Engineer: The target is the molybdopterin synthase sulfur carrier subunit from Acidobacteriota: MKREICIRVMFFASTADVVGKRTIEVLVPEGSKSKELFDKLIAEFPELSDKKLLFAVNQEYANGNEVLRDGDEVAIFTPVSGG

The starting binder is a nanobody, numbered sequentially: QVQLQESGGGSVQAGGSLRLSCVASGSSYILLGIDWYRQAPGKQRELVAGIYGKEITFYGDFVKGRFTISRDNAKNTVYLQMDSLKPEDTAVYYCAALFRTGSPSYEEYWGHGTQVTVSS

Modelled complex:
């Protein structure tokens, strides 16, 4: 059984409205990169794919290459309107 | 007992400015972020602006550069500067705060709202 780590995901702006929750916990394999978590979230909440999204890991903008650690904080938001 | 207090609302003529404040009190918890929402009668609540951490900000579509959110960490206060106000901005404005209450525990709190009225 792979070790899993727990990531606290927070939804801001319209992403919270789309998901219907402010925060969730997500389990990912130890050693996962942030992009893998972002892809998993979009797969679980497909309505997010209709929006321009930005992500942060531990209060810094993320590019998808961050290696996640247990207890990491991930935030999701829409920075600008545009359709 | 966390309390959020909005202030700075009031009446102003179109084209005018207001500055809203949201002050968090009664807590030793770490403030992660504050969002401002607004709700006019008969309409759904909508995002106006938000700030997460020190520098991550985001705005609702209708803002179009007219509003600026900022944070004074020393005072545990978030400000919303509203310029170029329009009658369509008339609403009750609420702040909502996300606190880290433990690791990894979080709680969200809402203020009671402050009325903004913009006359044409």
């Amino acid at each position: 059984m792979k070790r899993e780590i727990c990531i606290r995901v927070m939804f801001f702006a319209s992403t919270a409205d789309v998901v219907g929750k402010r925060t969730i916990e997500v389990l990912v394999p130890e050693g996962s990169k942030s992009k893998e978590l972002f892809d998993k979230l979009i797969a679980e909440f497909p309505e997010l794919s209709d929006k321009k999204l930005l992500f942060a890991v531990n209060q810094e903008y993320a590019n998808g290459n961050e290696v996640l650690r247990d207890g990491d904080e991930v935030a999701i938001f829409t920075p600008v309107s545009g359709g | 007992q966390v309390q959020l207090q909005e202030s700075g609302g009031g009446s102003v003529q179109a084209g005018g400015s207001l500055r809203l404040s949201c002050v968090a009190s009664g807590s030793s918890y770490i403030l992660l972020g504050i969002d401002w929402y607004r709700q006019a009668p008969g309409k759904q609540r909508e995002l106006v602006a938000g700030i997460y951490g020190k520098e991550i900000t985001f705005y609702g579509d209708f803002v179009k550069g007219r509003f600026t959110i900022s944070r004074d960490n020393a005072k545990n206060t978030v400000y919303l500067q509203m310029d170029s106000l329009k009658p369509e901005d008339t609403a009750v404005y609420y702040c909502a705060a996300l606190f880290r209450t433990g690791s990894p525990s979080y709680e969200e709190y809402w203020g009671h709202g402050t009325q903004v009225t913009v006359s044409s």

Where does it sit?

Analyst: On a patch of strands and loops. Its CDR2 residues Tyr52, Ile56 and Phe58 cover a largely hydrophobic surface around the target's Met10, Phe12 and Phe77. Binder Asp35 and Glu108 pair with target Arg22, and binder Arg100 with target Glu73. All structures and binding effects here come from prediction, not laboratory testing.

Engineer: With that as the template, is Asp35 to Val, Arg100 to Tyr and Pro104 to Trp an improvement?

Analyst: No, a predicted step backward. The mutant has no reliable pose, though removing the salt bridges to target Arg22 and Glu73 is a plausible cost.

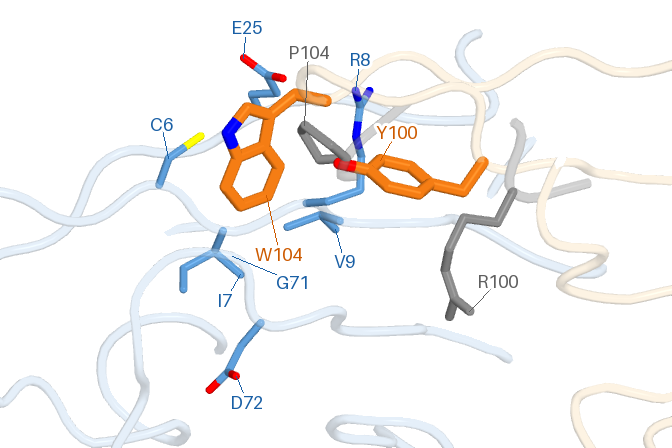
Pro104 to Trp and Arg100 to Tyr, overlaid on the template's pose near target Arg8 and Glu25, with old side chains gray, new ones orange and target residues blue. These views use one predicted model apiece and draw its polar contacts as dashes; the text goes by what most predictions agree on, which may be fewer bonds.

Engineer: Imagine Glu55 to Asp, Phe58 to Trp and Pro104 to Gln. How does affinity compare?

Analyst: It is predicted higher, making this the template. The larger Trp58 ring keeps target Phe12, Ala13 and Phe77 and reaches Val80. Gln104 retains the backbone hydrogen bond to target Arg8, while position 55 still makes no lasting contact. The ring may help, but its effect isn't isolated.

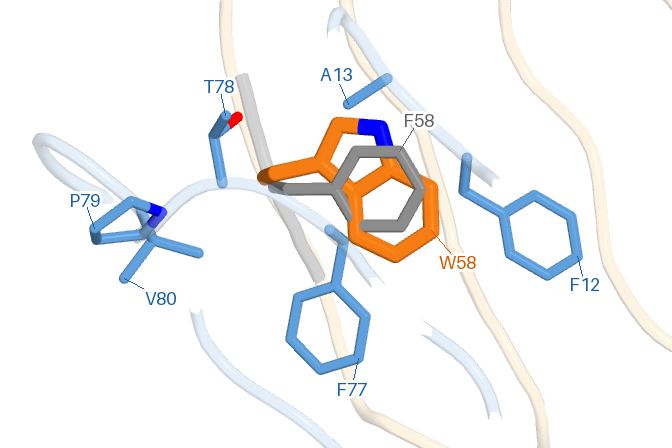
Phe58 to Trp beside target Phe12, Ala13, Phe77 and Val80.

Engineer: Are Gly33 to Ser and Asp35 to Lys likely to hurt?

Analyst: Yes, binding is predicted to suffer. Ser33 gains packing against target Phe12, but Lys35 puts a positive charge beside target Arg22, probably turning attraction into repulsion.

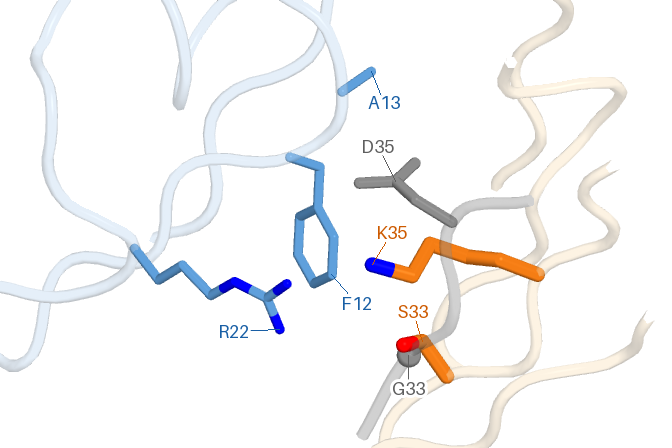
Asp35 to Lys and Gly33 to Ser near target Phe12, Ala13 and Arg22.

Engineer: Do Tyr52 to Leu and Glu108 to Asp make a weaker or stronger partner?

Analyst: Stronger, by prediction, and this becomes the template. Leu52 keeps target Phe12, Gln59 and Ala75 but gives up Met10 and Ala56. The shorter Asp108 still pairs with target Arg22, which gains a hydrogen bond from binder Ala96's backbone. Smaller side chains may let the surfaces settle together.

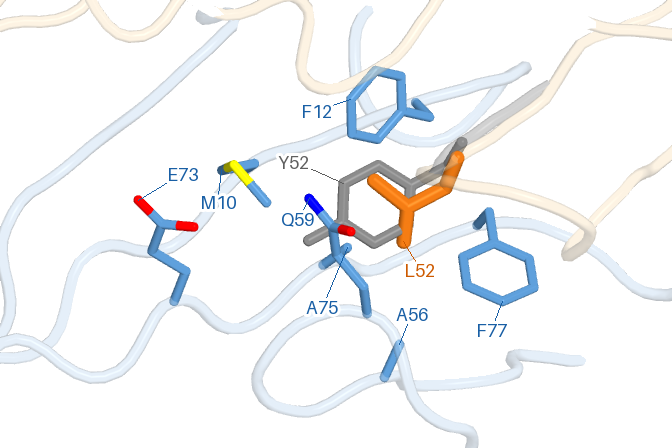
Tyr52 to Leu among target Met10, Phe12, Gln59 and Ala75.

Engineer: Is Gly33 to Ser with Asp35 to Met a gain in affinity?

Analyst: No, predicted affinity falls sharply. Both new side chains meet target Phe12, but methionine loses aspartate's salt bridge to target Arg22 and hydrogen bond to Ala13's backbone. Extra hydrophobic bulk seems a poor substitute.

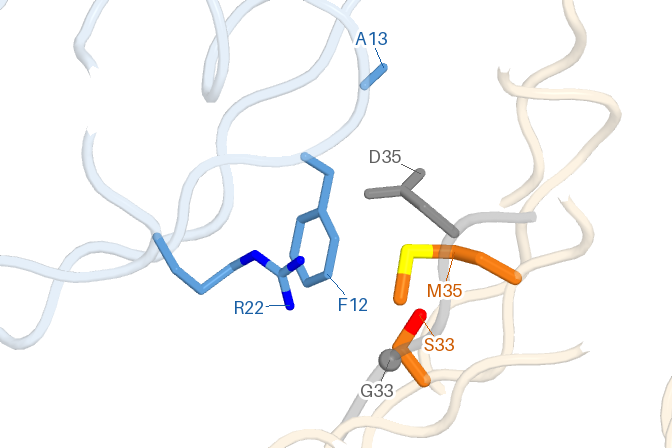
Asp35 to Met and Gly33 to Ser near target Phe12, Ala13 and Arg22.

Engineer: Do Asp35 to Thr and Trp58 to Tyr improve on the template?

Analyst: No, they are a large predicted setback, without a dependable pose. The charge facing target Arg22 goes and the ring over Phe77 shrinks; either could matter.

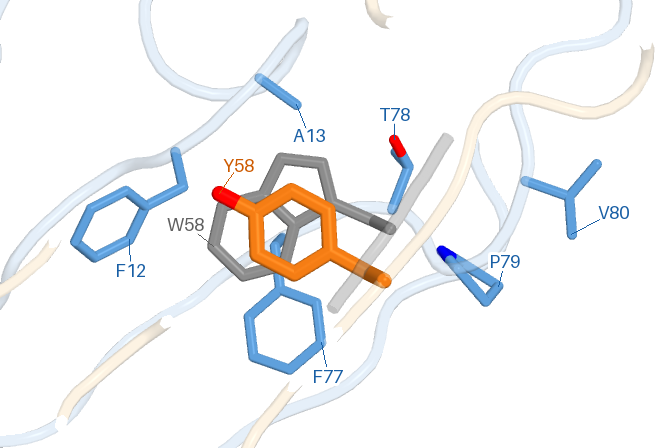
Trp58 to Tyr beside target Phe12, Ala13 and Phe77.

Engineer: Suppose the mutations are Asp35 to Tyr and Leu52 to Ile?

Analyst: Expected affinity is much lower, and the pose is uncertain. Tyrosine cannot form a salt bridge with target Arg22, and isoleucine, branching nearer the backbone, may fit poorly against target Phe12.

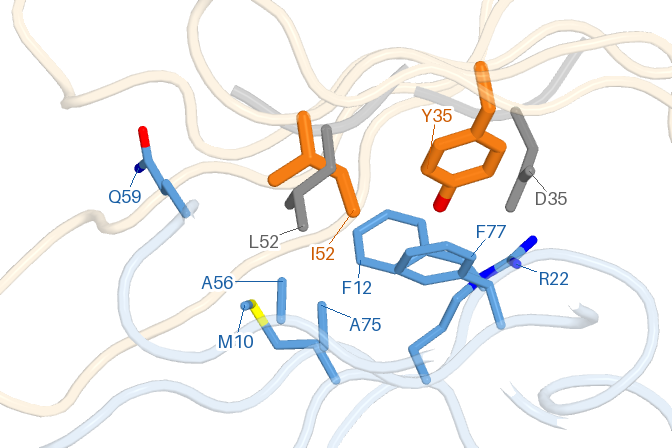
Leu52 to Ile and Asp35 to Tyr near target Phe12, Arg22 and Gln59.

Engineer: Would Gly33 to Lys, Leu52 to Ile and Ala97 to Val harm the interaction?

Analyst: Yes, badly, the model predicts, with no convincing placement. Gly33 and Ala97 only graze target Phe12 and Arg22 respectively, so larger replacements might crowd them.

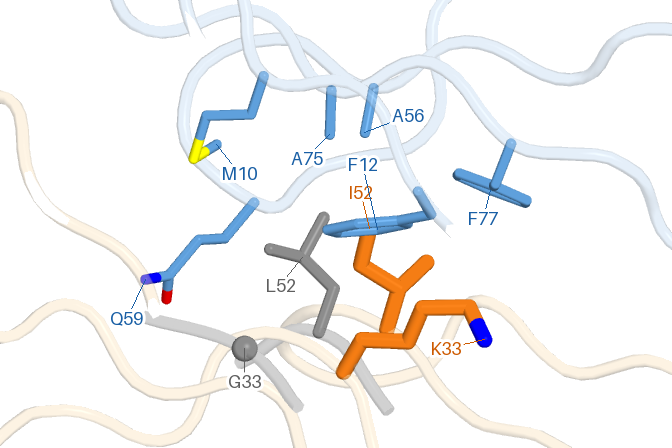
Leu52 to Ile and Gly33 to Lys near target Met10, Phe12 and Gln59.

Engineer: Is a mutant with Leu32 to His, Ile56 to Val and Thr57 to Phe weaker or stronger?

Analyst: Much weaker, by prediction. Yet His32 hydrogen-bonds to target Glu73, Val56 adds target Ala56, and Phe57's backbone bonds to target Tyr61. Binder Leu52 loses target Ala75, but the contacts don't explain so large a drop.

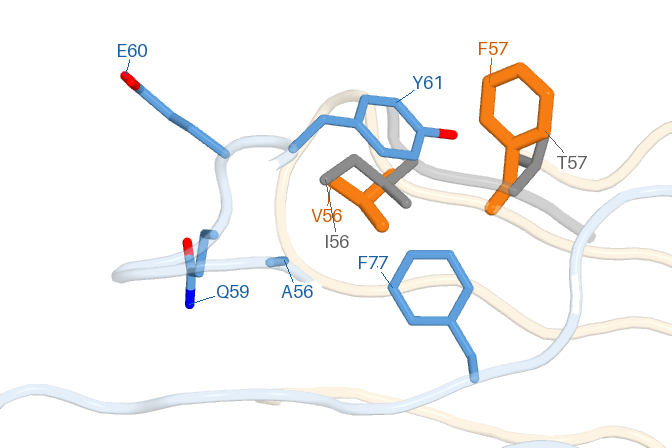
Ile56 to Val and Thr57 to Phe near target Ala56, Glu60, Tyr61 and Phe77.

Engineer: Do Leu52 to Ile and Arg100 to Trp raise affinity?

Analyst: No, computed affinity drops steeply, leaving no trustworthy pose. Tryptophan cannot replace arginine's salt bridge to target Glu73. Ile52 is again suspect, though never changed alone.

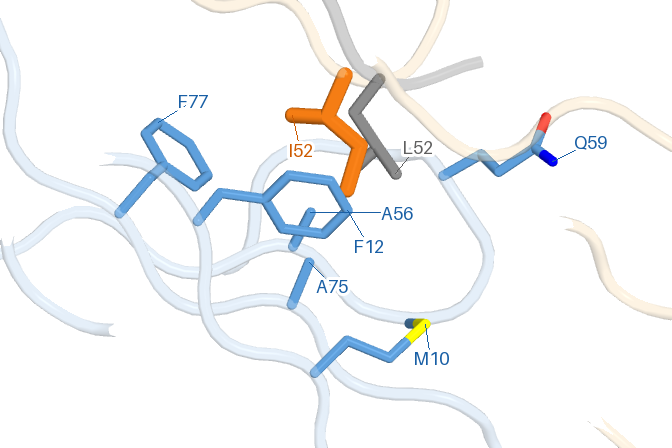
Leu52 to Ile among target Phe12, Gln59 and Ala75.

Engineer: Are Gly33 to Ser, Ile56 to Val and Leu98 to Phe an improvement?

Analyst: Yes, a predicted improvement, and the new template. Ser33 meets target Phe12, and Val56 adds target Ala56. Phe98 keeps target Met10, Phe12 and Arg22, a surface suited to an aromatic ring, while releasing Thr23. Binder Thr57 and Tyr59 gain backbone hydrogen bonds to target Tyr61 and Pro79, respectively. Binder Asp35 loses its contacts, so its salt bridge appears dispensable here. Ser33 and Val56 also occur in poorer mutants, so context evidently matters.

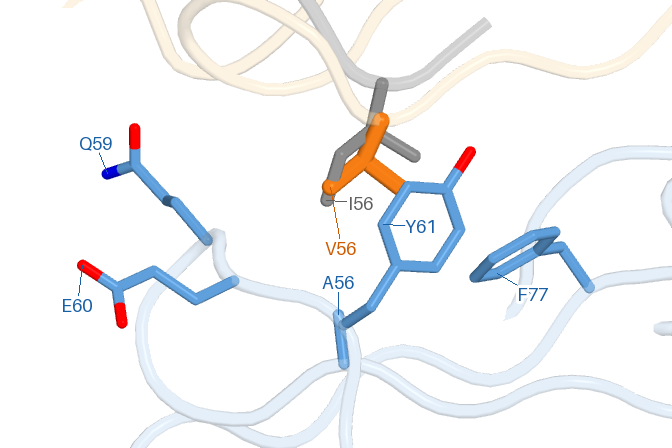
Ile56 to Val beside target Ala56, Glu60, Tyr61 and Phe77.

Engineer: Picture Leu52 to Tyr, Trp58 to Tyr and Gln104 to Tyr. Where does affinity go?

Analyst: Far lower, in the model. Tyr52 touches more of the target, but Tyr58 loses target Pro79, as does binder Tyr59's backbone, and Tyr104 loses the hydrogen bond to target Glu25. Extra packing apparently doesn't compensate.

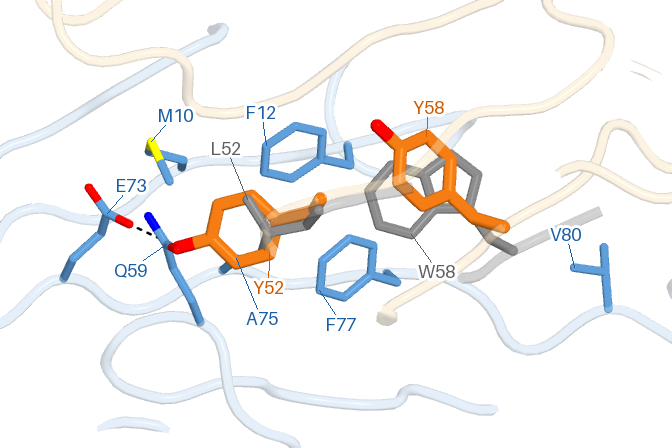
Leu52 to Tyr and Trp58 to Tyr near target Met10, Phe12, Glu73 and Phe77.

Engineer: Will Val56 to Tyr, Tyr59 to Ser and Gln104 to Tyr hurt?

Analyst: Yes, severely, by prediction, and no firm pose emerges. Tyrosine may overfill valine's place against target Tyr61 and Phe77, and Gln104's bond to target Glu25 is again at stake.

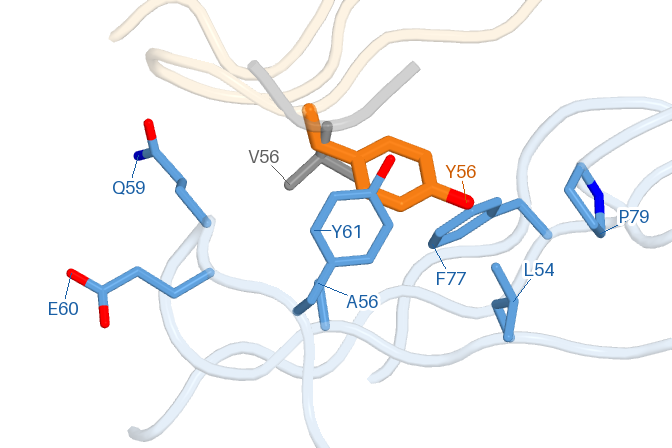
Val56 to Tyr, overlaid on the template's pose near target Ala56, Tyr61 and Phe77.

Engineer: Do Leu32 to Ile, Gly53 to Phe and Tyr106 to Thr weaken or strengthen binding?

Analyst: They are predicted to weaken it greatly. Ile32 gains target Phe12 and Phe53 gains target Gln59. But Tyr106 spans target Arg8, Met10, Thr23 and Glu73, hydrogen-bonding to the last, whereas threonine only brushes Thr23. That loss is the likeliest cause.

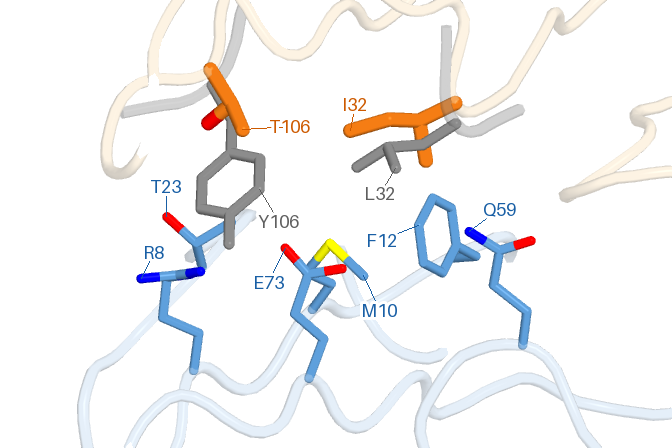
Tyr106 to Thr and Leu32 to Ile near target Arg8, Met10, Thr23 and Glu73.

Engineer: Do Leu32 to Arg and Trp58 to Tyr gain affinity?

Analyst: No, predicted affinity is greatly reduced. Arg32 forms a salt bridge with target Glu73, but Tyr58 loses target Ala13 and Pro79, and backbone bonds to target Pro79 and Ser81 disappear. Tryptophan may help hold that loop.

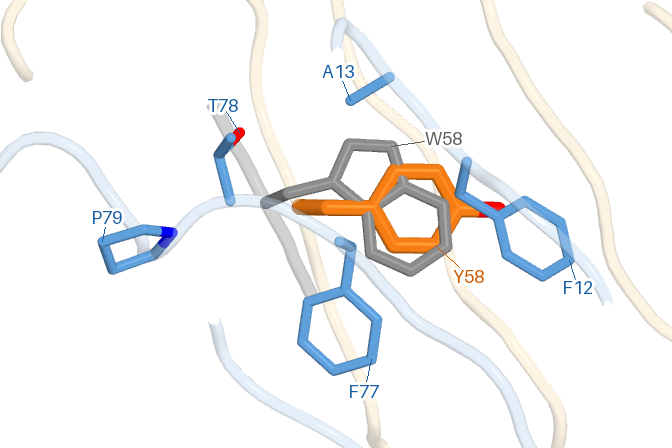
Trp58 to Tyr beside target Phe12, Ala13, Phe77 and Pro79.

Engineer: Do Gly53 to Arg, Val56 to Lys and Tyr59 to Trp beat the template?

Analyst: No, they are modelled as far worse, with the pose unresolved. A long, charged lysine probably suits the space by target Phe77 poorly.

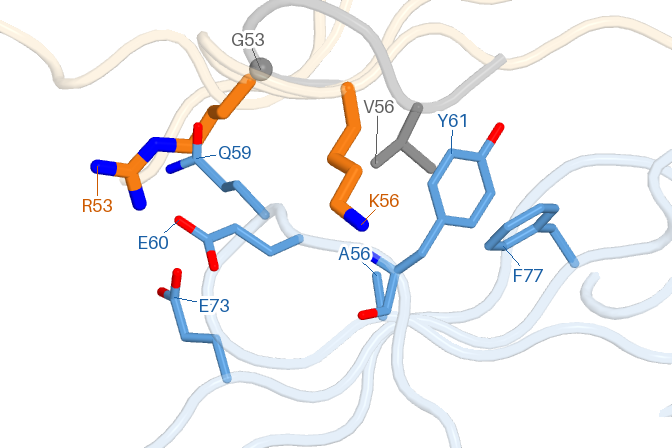
Val56 to Lys and Gly53 to Arg, overlaid on the template's pose near target Gln59, Tyr61 and Phe77.

Engineer: Imagine Val56 to Gln, Ser103 to Trp and Asp108 to Phe. How does that compare?

Analyst: Predicted affinity is far lower, without a credible pose. Position 56 turns polar, bulk arrives beside target Arg8, and the salt bridge to target Arg22 goes. Any could contribute.

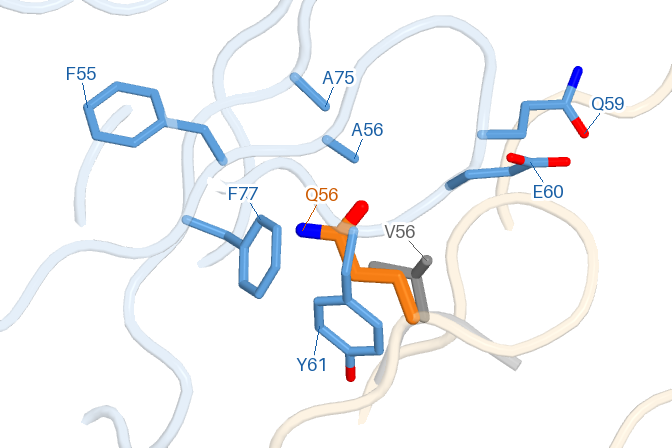
Val56 to Gln, overlaid on the template's pose near target Ala56, Tyr61 and Phe77.

Engineer: Which design is best overall?

Analyst: The template carrying Gly33 to Ser, Tyr52 to Leu, Glu55 to Asp, Ile56 to Val, Phe58 to Trp, Leu98 to Phe, Pro104 to Gln and Glu108 to Asp. It is predicted to bind far better than the start, with a confidently modelled interface: QVQLQESGGGSVQAGGSLRLSCVASGSSYILLSIDWYRQAPGKQRELVAGILGKDVTWYGDFVKGRFTISRDNAKNTVYLQMDSLKPEDTAVYYCAAFFRTGSQSYEDYWGHGTQVTVSS

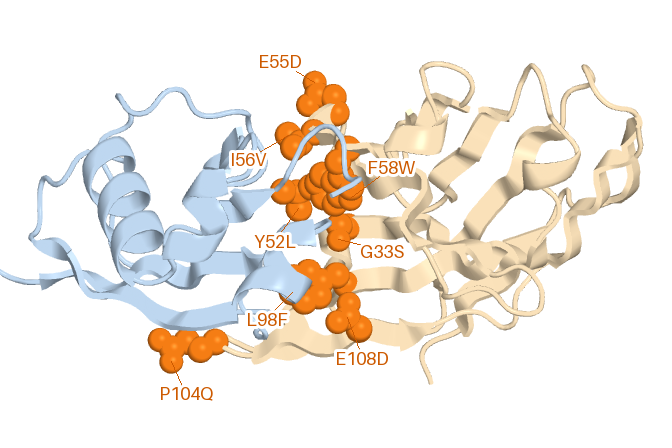
The final complex, target pale blue and binder pale orange, with side chains that differ from the start as orange spheres.

Engineer: What does this target want from a binder?

Analyst: The predictions favor compact hydrophobic side chains at binder positions 52 and 56, with Trp58 and Phe98 covering the target's Met10, Phe12 and Phe77 between them. Around that core, they favor Arg100 and Tyr106 against target Glu73, Gln104 against target Glu25, and Asp108 against target Arg22. Binder Tyr59 and Asp61 add backbone bonds to the target's Pro79 to Ser81 loop.

They disfavor Ile52, Tyr58, bulky or polar residues at 56, shrinking Tyr106, and replacing Asp35, even though its salt bridge ultimately lapses. Since mutations always come in groups, these are preferences inferred from combinations, and added contacts alone don't ensure better predicted binding.